The target was a GNAT family acetyltransferase from Actinomycetes: MVTAWDGDRLAGLARVVGDGWTIVYLQDILVAPTRRRTGIGAELFRRALEPFDDVRQQVLLTDDEPAQRAFYEAMGFTEIRDLEHPLRSFVRLG

The starting design was a 68-residue minibinder: LIYRFRIDPDDPLPEKEAEEEVALIEAFLDEVLALDPGVSAATVRDAKRWLQRLLAAGKVGKPTELPQ

The two are predicted to dock like this:
Amino acid sequence: MVTAWDGDRLAGLARVVGDGWTIVYLQDILVAPTRRRTGIGAELFRRALEPFDDVRQQVLLTDDEPAQRAFYEAMGFTEIRDLEHPLRSFVRLG
Amino acid sequence: LIYRFRIDPDDPLPEKEAEEEVALIEAFLDEVLALDPGVSAATVRDAKRWLQRLLAAGKVGKPTELPQ
Repeated sequence: MVTAWDGDRLAGLARVVGDGWTIVYLQDILVAPTRRRTGIGAELFRRALEPFDDVRQQVLLTDDEPAQRAFYEAMGFTEIRDLEHPLRSFVRLG
Repeated sequence: LIYRFRIDPDDPLPEKEAEEEVALIEAFLDEVLALDPGVSAATVRDAKRWLQRLLAAGKVGKPTELPQ
């Protein structure tokens, strides 16, 4: 987990889970609503995943929103249908 | 802004400091849930559960300040 702090106030966090060797899953990026559009989300993303740059499977799920797609594409992720070697994903949500 | 990396099981916080840090993070999660309609109750519940399991296992690591 990476946390961003303004003094003693938490401004945001990013949470990564997985074994850190074969797979990492980006579970959360959350930014304080009053600090959105300040680049904190992008910085949290970079710092959270930097230790795992060599992990082959870096994966997330996000809402079907154009802004979220644009954010993750700008961070170097590829939507699964756009992969050069196509993959499919399957989910079960409770 | 200061960025801190956590989850270093080799250098855990003392229990009381770990409890205080988790409480700060949980308060932030509650604030985000209350103010951000894009954040689900399930997201916050799952993050809190994960934090409580780390706390119970003594795996809330000392923060490492990340460089610029």

The site ran from the target's first strand (Met1 to Trp5) to a largely nonpolar patch around Leu10, Leu13 and Leu30, with a helix bearing Glu43, Leu44 and Arg47 alongside. The binder paired its own strand with the target's and laid its first helix over the patch. Nothing was measured: all structures and effects on binding were computed.

The first design, Arg4→Gln, Asp36→Tyr and Leu66→Val, was predicted to weaken binding sharply. No reliable complex emerged. Arg4 had lain against the target's Trp5, Asp36 had formed a salt bridge with its Arg36, and Leu66 had touched its Val2 and Arg47. Losing any of these could have mattered.

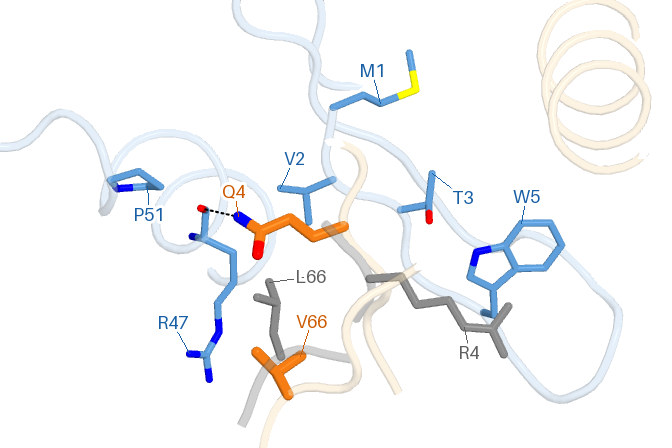
Arg4→Gln and Leu66→Val near the target's Val2, Trp5 and Arg47, with old side chains gray, new ones orange and target residues blue. Each close-up shows one of several predicted models, with close polar atoms joined by dashes; some don't hold up in repeat predictions, and the text doesn't count them.

Leu1→Ile with Ile2→Arg was predicted to be tolerated. Ile1 reached the target's Ala4, Trp5 and Asp6 as well as Ile40, while Arg2 kept the backbone hydrogen bond to Trp5, which needs no particular side chain. The starting design remained the incumbent.

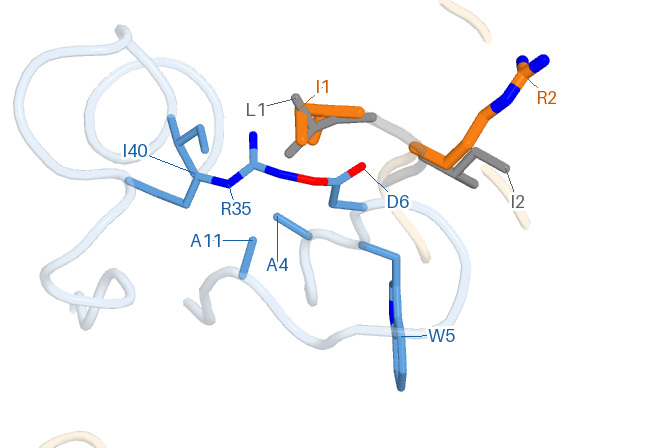
Leu1→Ile and Ile2→Arg beside the target's Ala4, Trp5, Asp6 and Ile40.

Arg4→Gly, Arg6→Lys and Leu29→Val brought a large predicted loss. Both arginines had paired through their backbones with the target's strand, whereas Leu29 only grazed its Leu13 and Leu30. Flexible glycine may have loosened the pairing, but there was no dependable model to inspect.

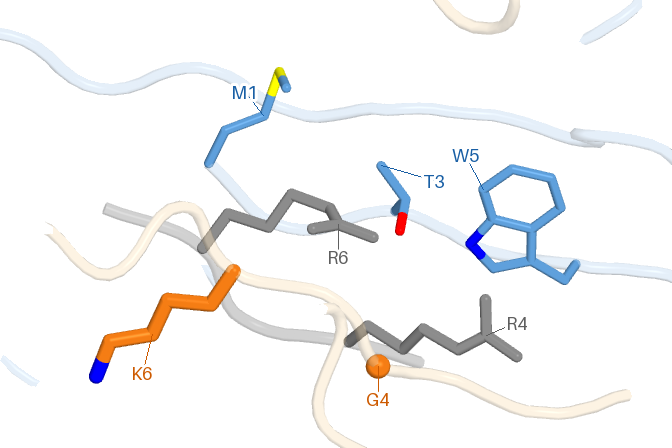
Arg4→Gly and Arg6→Lys by the target's Met1, Thr3 and Trp5.

Ile2→Tyr, Ile25→Phe and Trp50→Tyr were expected to reduce affinity greatly. Tyr2 added a hydrogen bond to the target's Gly7 backbone, and Phe25 spread from Leu10 onto Met1, Thr3 and Trp5. However, Tyr50 lost the target's Met1, and the binder's Tyr3 and Val39 lost Val2 and Leu30, respectively. The new aromatic rings may have disturbed the fit nearby.

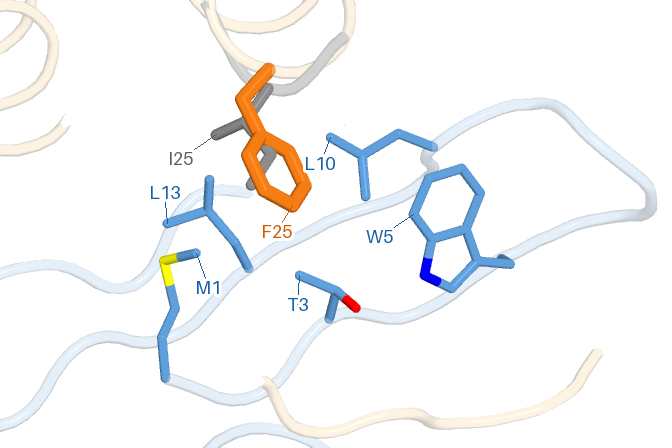
Ile25→Phe among the target's Met1, Thr3, Trp5 and Leu10.

Leu1→Ser with Ile7→His was predicted to boost binding greatly, and became the incumbent. Ser1 gave up the target's Ile40, while His7, where isoleucine had hardly made contact, paired with the Met1 backbone and hydrogen bonded to Thr3.

The strand had slipped by one residue: the binder's Tyr3, Phe5 and His7 now paired with the target's Trp5, Thr3 and Met1, replacing positions 2, 4 and 6. Because strand side chains alternate sides, Phe5 now lay on the target's Trp5 and Arg4 faced its Ala4 and Glu43. Histidine's polar ring may have favored this register, though neither mutation was tried alone.

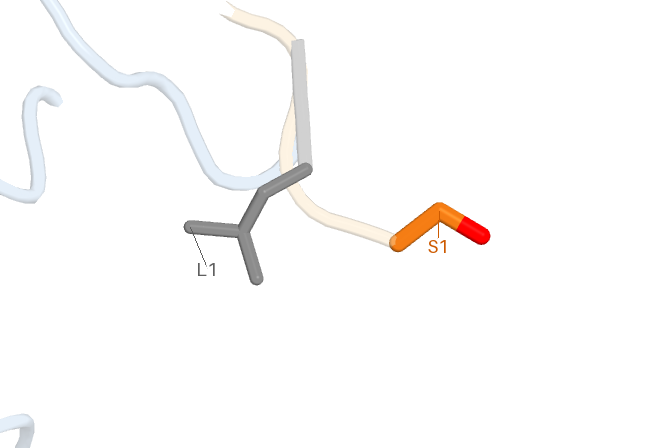
Leu1→Ser, with the old binder laid onto the new pose and no target residue close enough to draw.

Ser1→Thr, Glu31→Trp and Leu35→Met were predicted to be very damaging. Thr1 stayed peripheral and Met35 kept the target's Pro33. Trp31 traded a salt bridge with the target's Arg9 for packing on Ala32, Pro33 and Thr34, while the binder's Phe28 lost Val31. The bulky ring may have shifted the helix.

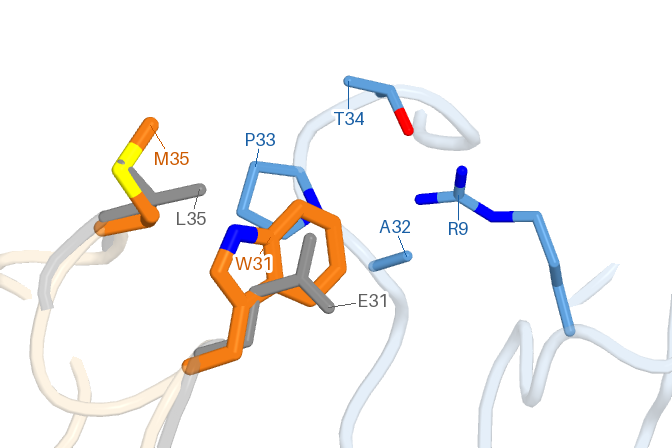
Glu31→Trp and Leu35→Met near the target's Arg9, Pro33 and Thr34.

A plain predicted loss followed Phe5→Tyr, Glu31→His and Ala47→Ser. Tyr5 preserved the old contacts, and Ser47 gained a hydrogen bond to the target's Asp28, but His31 had no lasting partner in place of Arg9. The cost could not be assigned to one mutation.

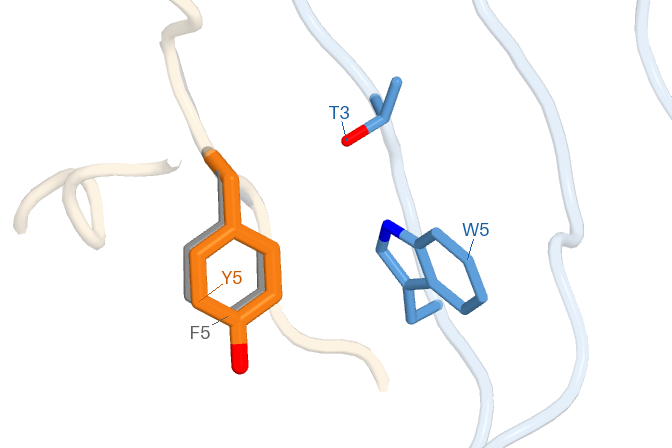
Phe5→Tyr beside the target's Thr3 and Trp5.

Phe5→Arg with Val32→Phe was predicted to diminish binding. Arg5 retained the strand contacts. Phe32 settled on the target's Leu30, Val31 and Pro33, which valine had only brushed, but the binder's Phe28 lost Leu30 and Val31, and its Leu24 left Trp5. The two phenylalanines seemed to compete for one surface.

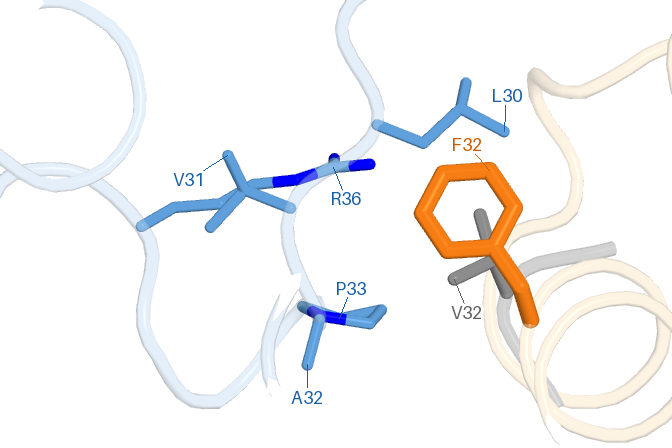
Val32→Phe against the target's Leu30, Val31 and Pro33.

For Phe28→Leu with Ala47→Lys, the prediction was much weaker binding. Phe28 had covered the target's Leu10 to Leu13 and Leu30 to Ala32, whereas leucine reached only Leu10, Gly12 and Ala32. Lys47 formed a salt bridge with the target's Asp28, which did not rescue the design.

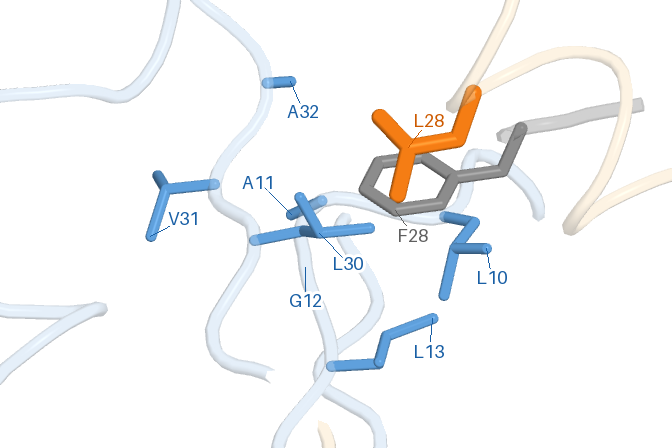
Phe28→Leu over the target's Leu10 to Leu13 and Leu30 to Ala32.

Phe5→Tyr, His7→Tyr and Leu35→Glu left predicted binding essentially unchanged, and the incumbent stayed. Tyr5 held its contacts, Tyr7 reproduced histidine's, including the hydrogen bond to the target's Thr3, and Glu35 still touched its Pro33. Either polar aromatic ring appeared to suit position 7.

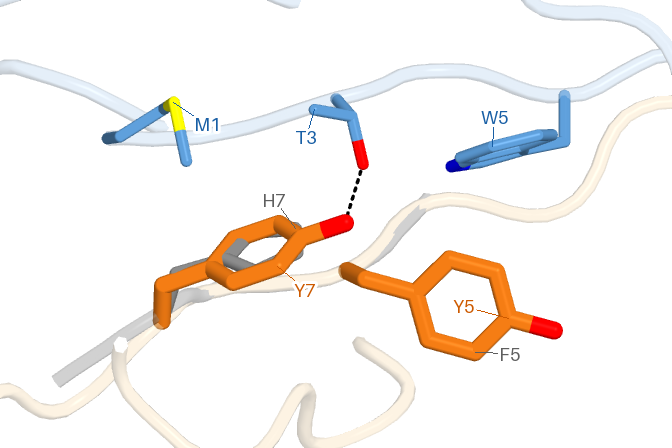
His7→Tyr and Phe5→Tyr along the target's Met1, Thr3 and Trp5.

Ile2→Val, Ile25→Val and Trp50→Phe were predicted to weaken binding markedly. Each side chain shrank: Val2 lost the target's Asp6 and scarcely reached Trp5, while Val25 and Phe50 both lost its Met1. The combined thinning of nonpolar contact was a plausible cause.

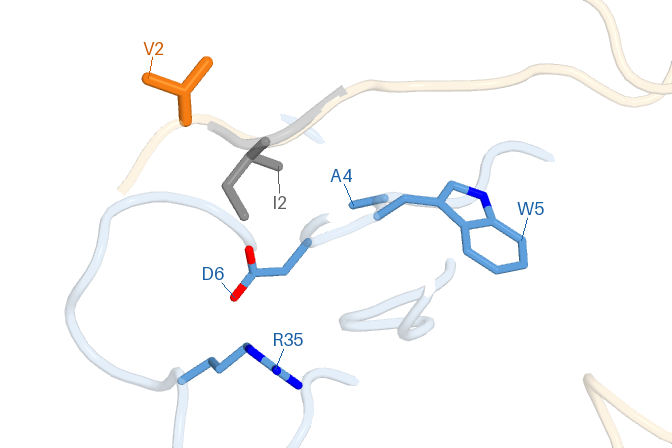
Ile2→Val near the target's Trp5 and Asp6.

Glu21→Ile with Glu31→Gln was predicted to be neutral and was not kept. Ile21 rested on the target's Trp5, which glutamate had only skimmed, and Gln31 gave up the salt bridge to Arg9. Either that bridge mattered little or the new packing offset its loss.

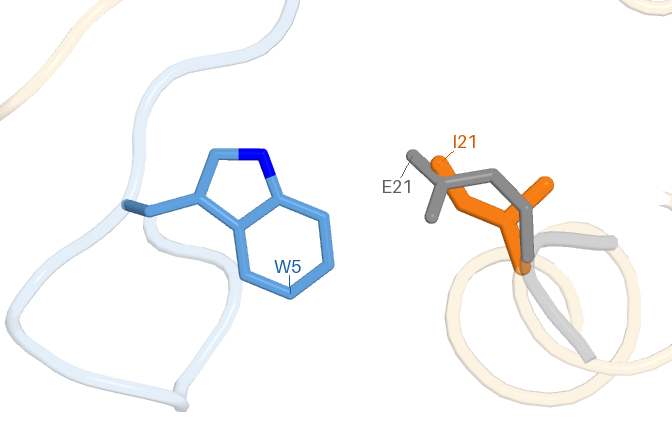
Glu21→Ile next to the target's Trp5.

Arg4→Leu, Leu24→Tyr and Phe28→Ala were predicted to be tolerated, without displacing the incumbent. Ala28 touched only the target's Trp5 and Leu10, and the helix rearranged, with the binder's Ile25 moving onto Trp5 and Leu29 onto Leu10. Tyr24 stayed on Trp5, while Leu4 added the target's Val2 and Arg47. These contacts may have compensated for the missing ring.

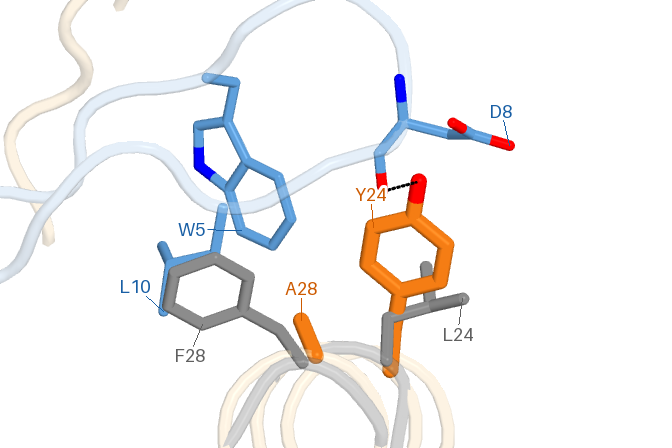
Phe28→Ala and Leu24→Tyr near the target's Trp5 and Leu10, with the old binder laid onto the new pose.

Phe28→Ile with Leu66→Asp gave a severe predicted loss. The complex could not be placed with confidence. Branched isoleucine may have fitted the patch poorly, and aspartate removed the leucine that had leaned on the target's Arg47.

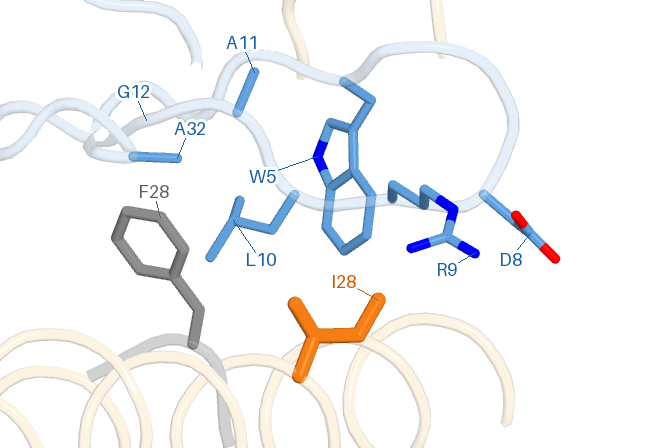
Phe28→Ile near the target's Leu10, Gly12 and Ala32.

Arg4→Tyr, Phe5→Tyr and Trp50→Phe were expected to enhance affinity, and this design became the incumbent. Tyr4 kept the target's Ala4 and Glu43 and added Leu44 and Arg47, much as the binder's Tyr3 had packed before the strand slipped. Tyr5 changed no contacts, and Phe50 kept the target's Arg15 but lost Met1. Refilling the site against the target's helix was the likeliest explanation, though Tyr4 was not isolated.

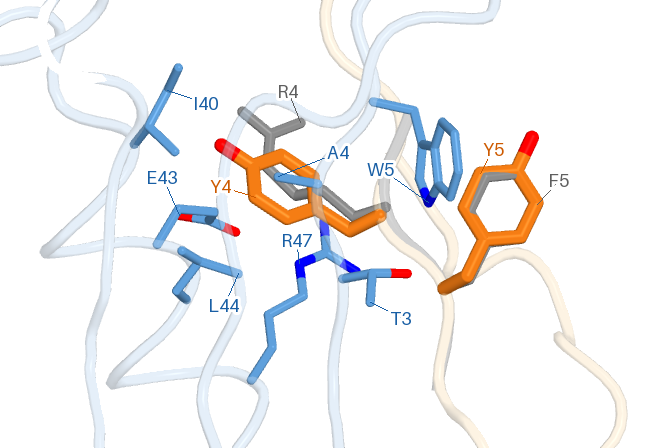
Arg4→Tyr and Phe5→Tyr with the target's Ala4, Trp5, Glu43, Leu44 and Arg47.

Phe28→Met with Val39→Phe was predicted to diminish binding steeply. Met28 lost the target's Ala11, Leu30 and Val31, and Phe39 touched only Leu30, as valine had. A flexible chain may have covered the patch less well than a flat ring, despite small gains elsewhere on the helix.

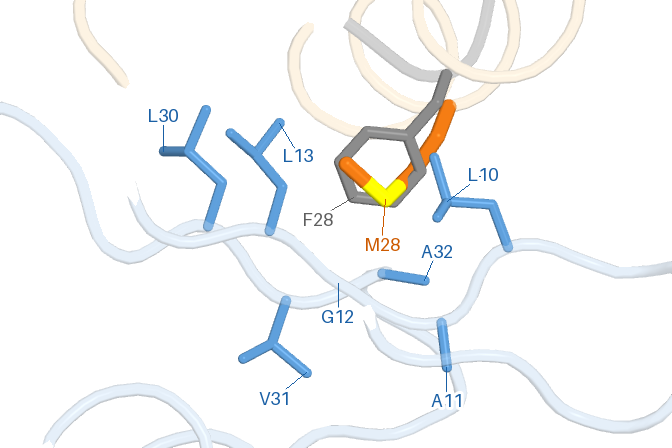
Phe28→Met over the target's Leu10 to Leu13 and Leu30 to Ala32.

The best design overall carried Leu1→Ser, Arg4→Tyr, Phe5→Tyr, Ile7→His and Trp50→Phe, and was predicted to bind far better than the start: SIYYYRHDPDDPLPEKEAEEEVALIEAFLDEVLALDPGVSAATVRDAKRFLQRLLAAGKVGKPTELPQ

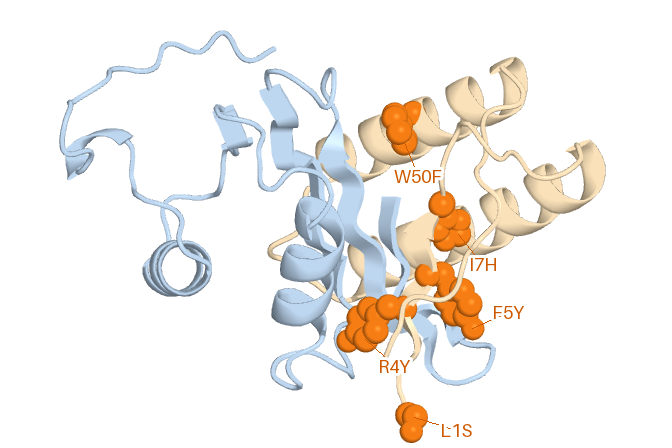
The final complex, with the target pale blue, the binder pale orange and side chains that differ from the start as orange spheres.

The predictions favored a binder strand paired through positions 3, 5 and 7 with the target's Trp5, Thr3 and Met1. The preferred side chains were tyrosine at 4 against the target's helix, an aromatic ring at 5 over Trp5, and histidine or tyrosine at 7 to hydrogen bond with Thr3. Phenylalanine at 28 covered the nonpolar patch, supported by isoleucine at 2 and 25, an aromatic at 50 on the target's Arg15, Asp36 opposite its Arg36, and Leu66 on its Arg47.

The changes to avoid, all judged in combinations, were leucine, isoleucine or methionine at 28, large rings at 25, 31, 32 or 39, and trimming several nonpolar contacts at once. Alanine at 28 was tolerated in a design whose helix rearranged, and new polar contacts to the target's Asp28 never came with a predicted gain.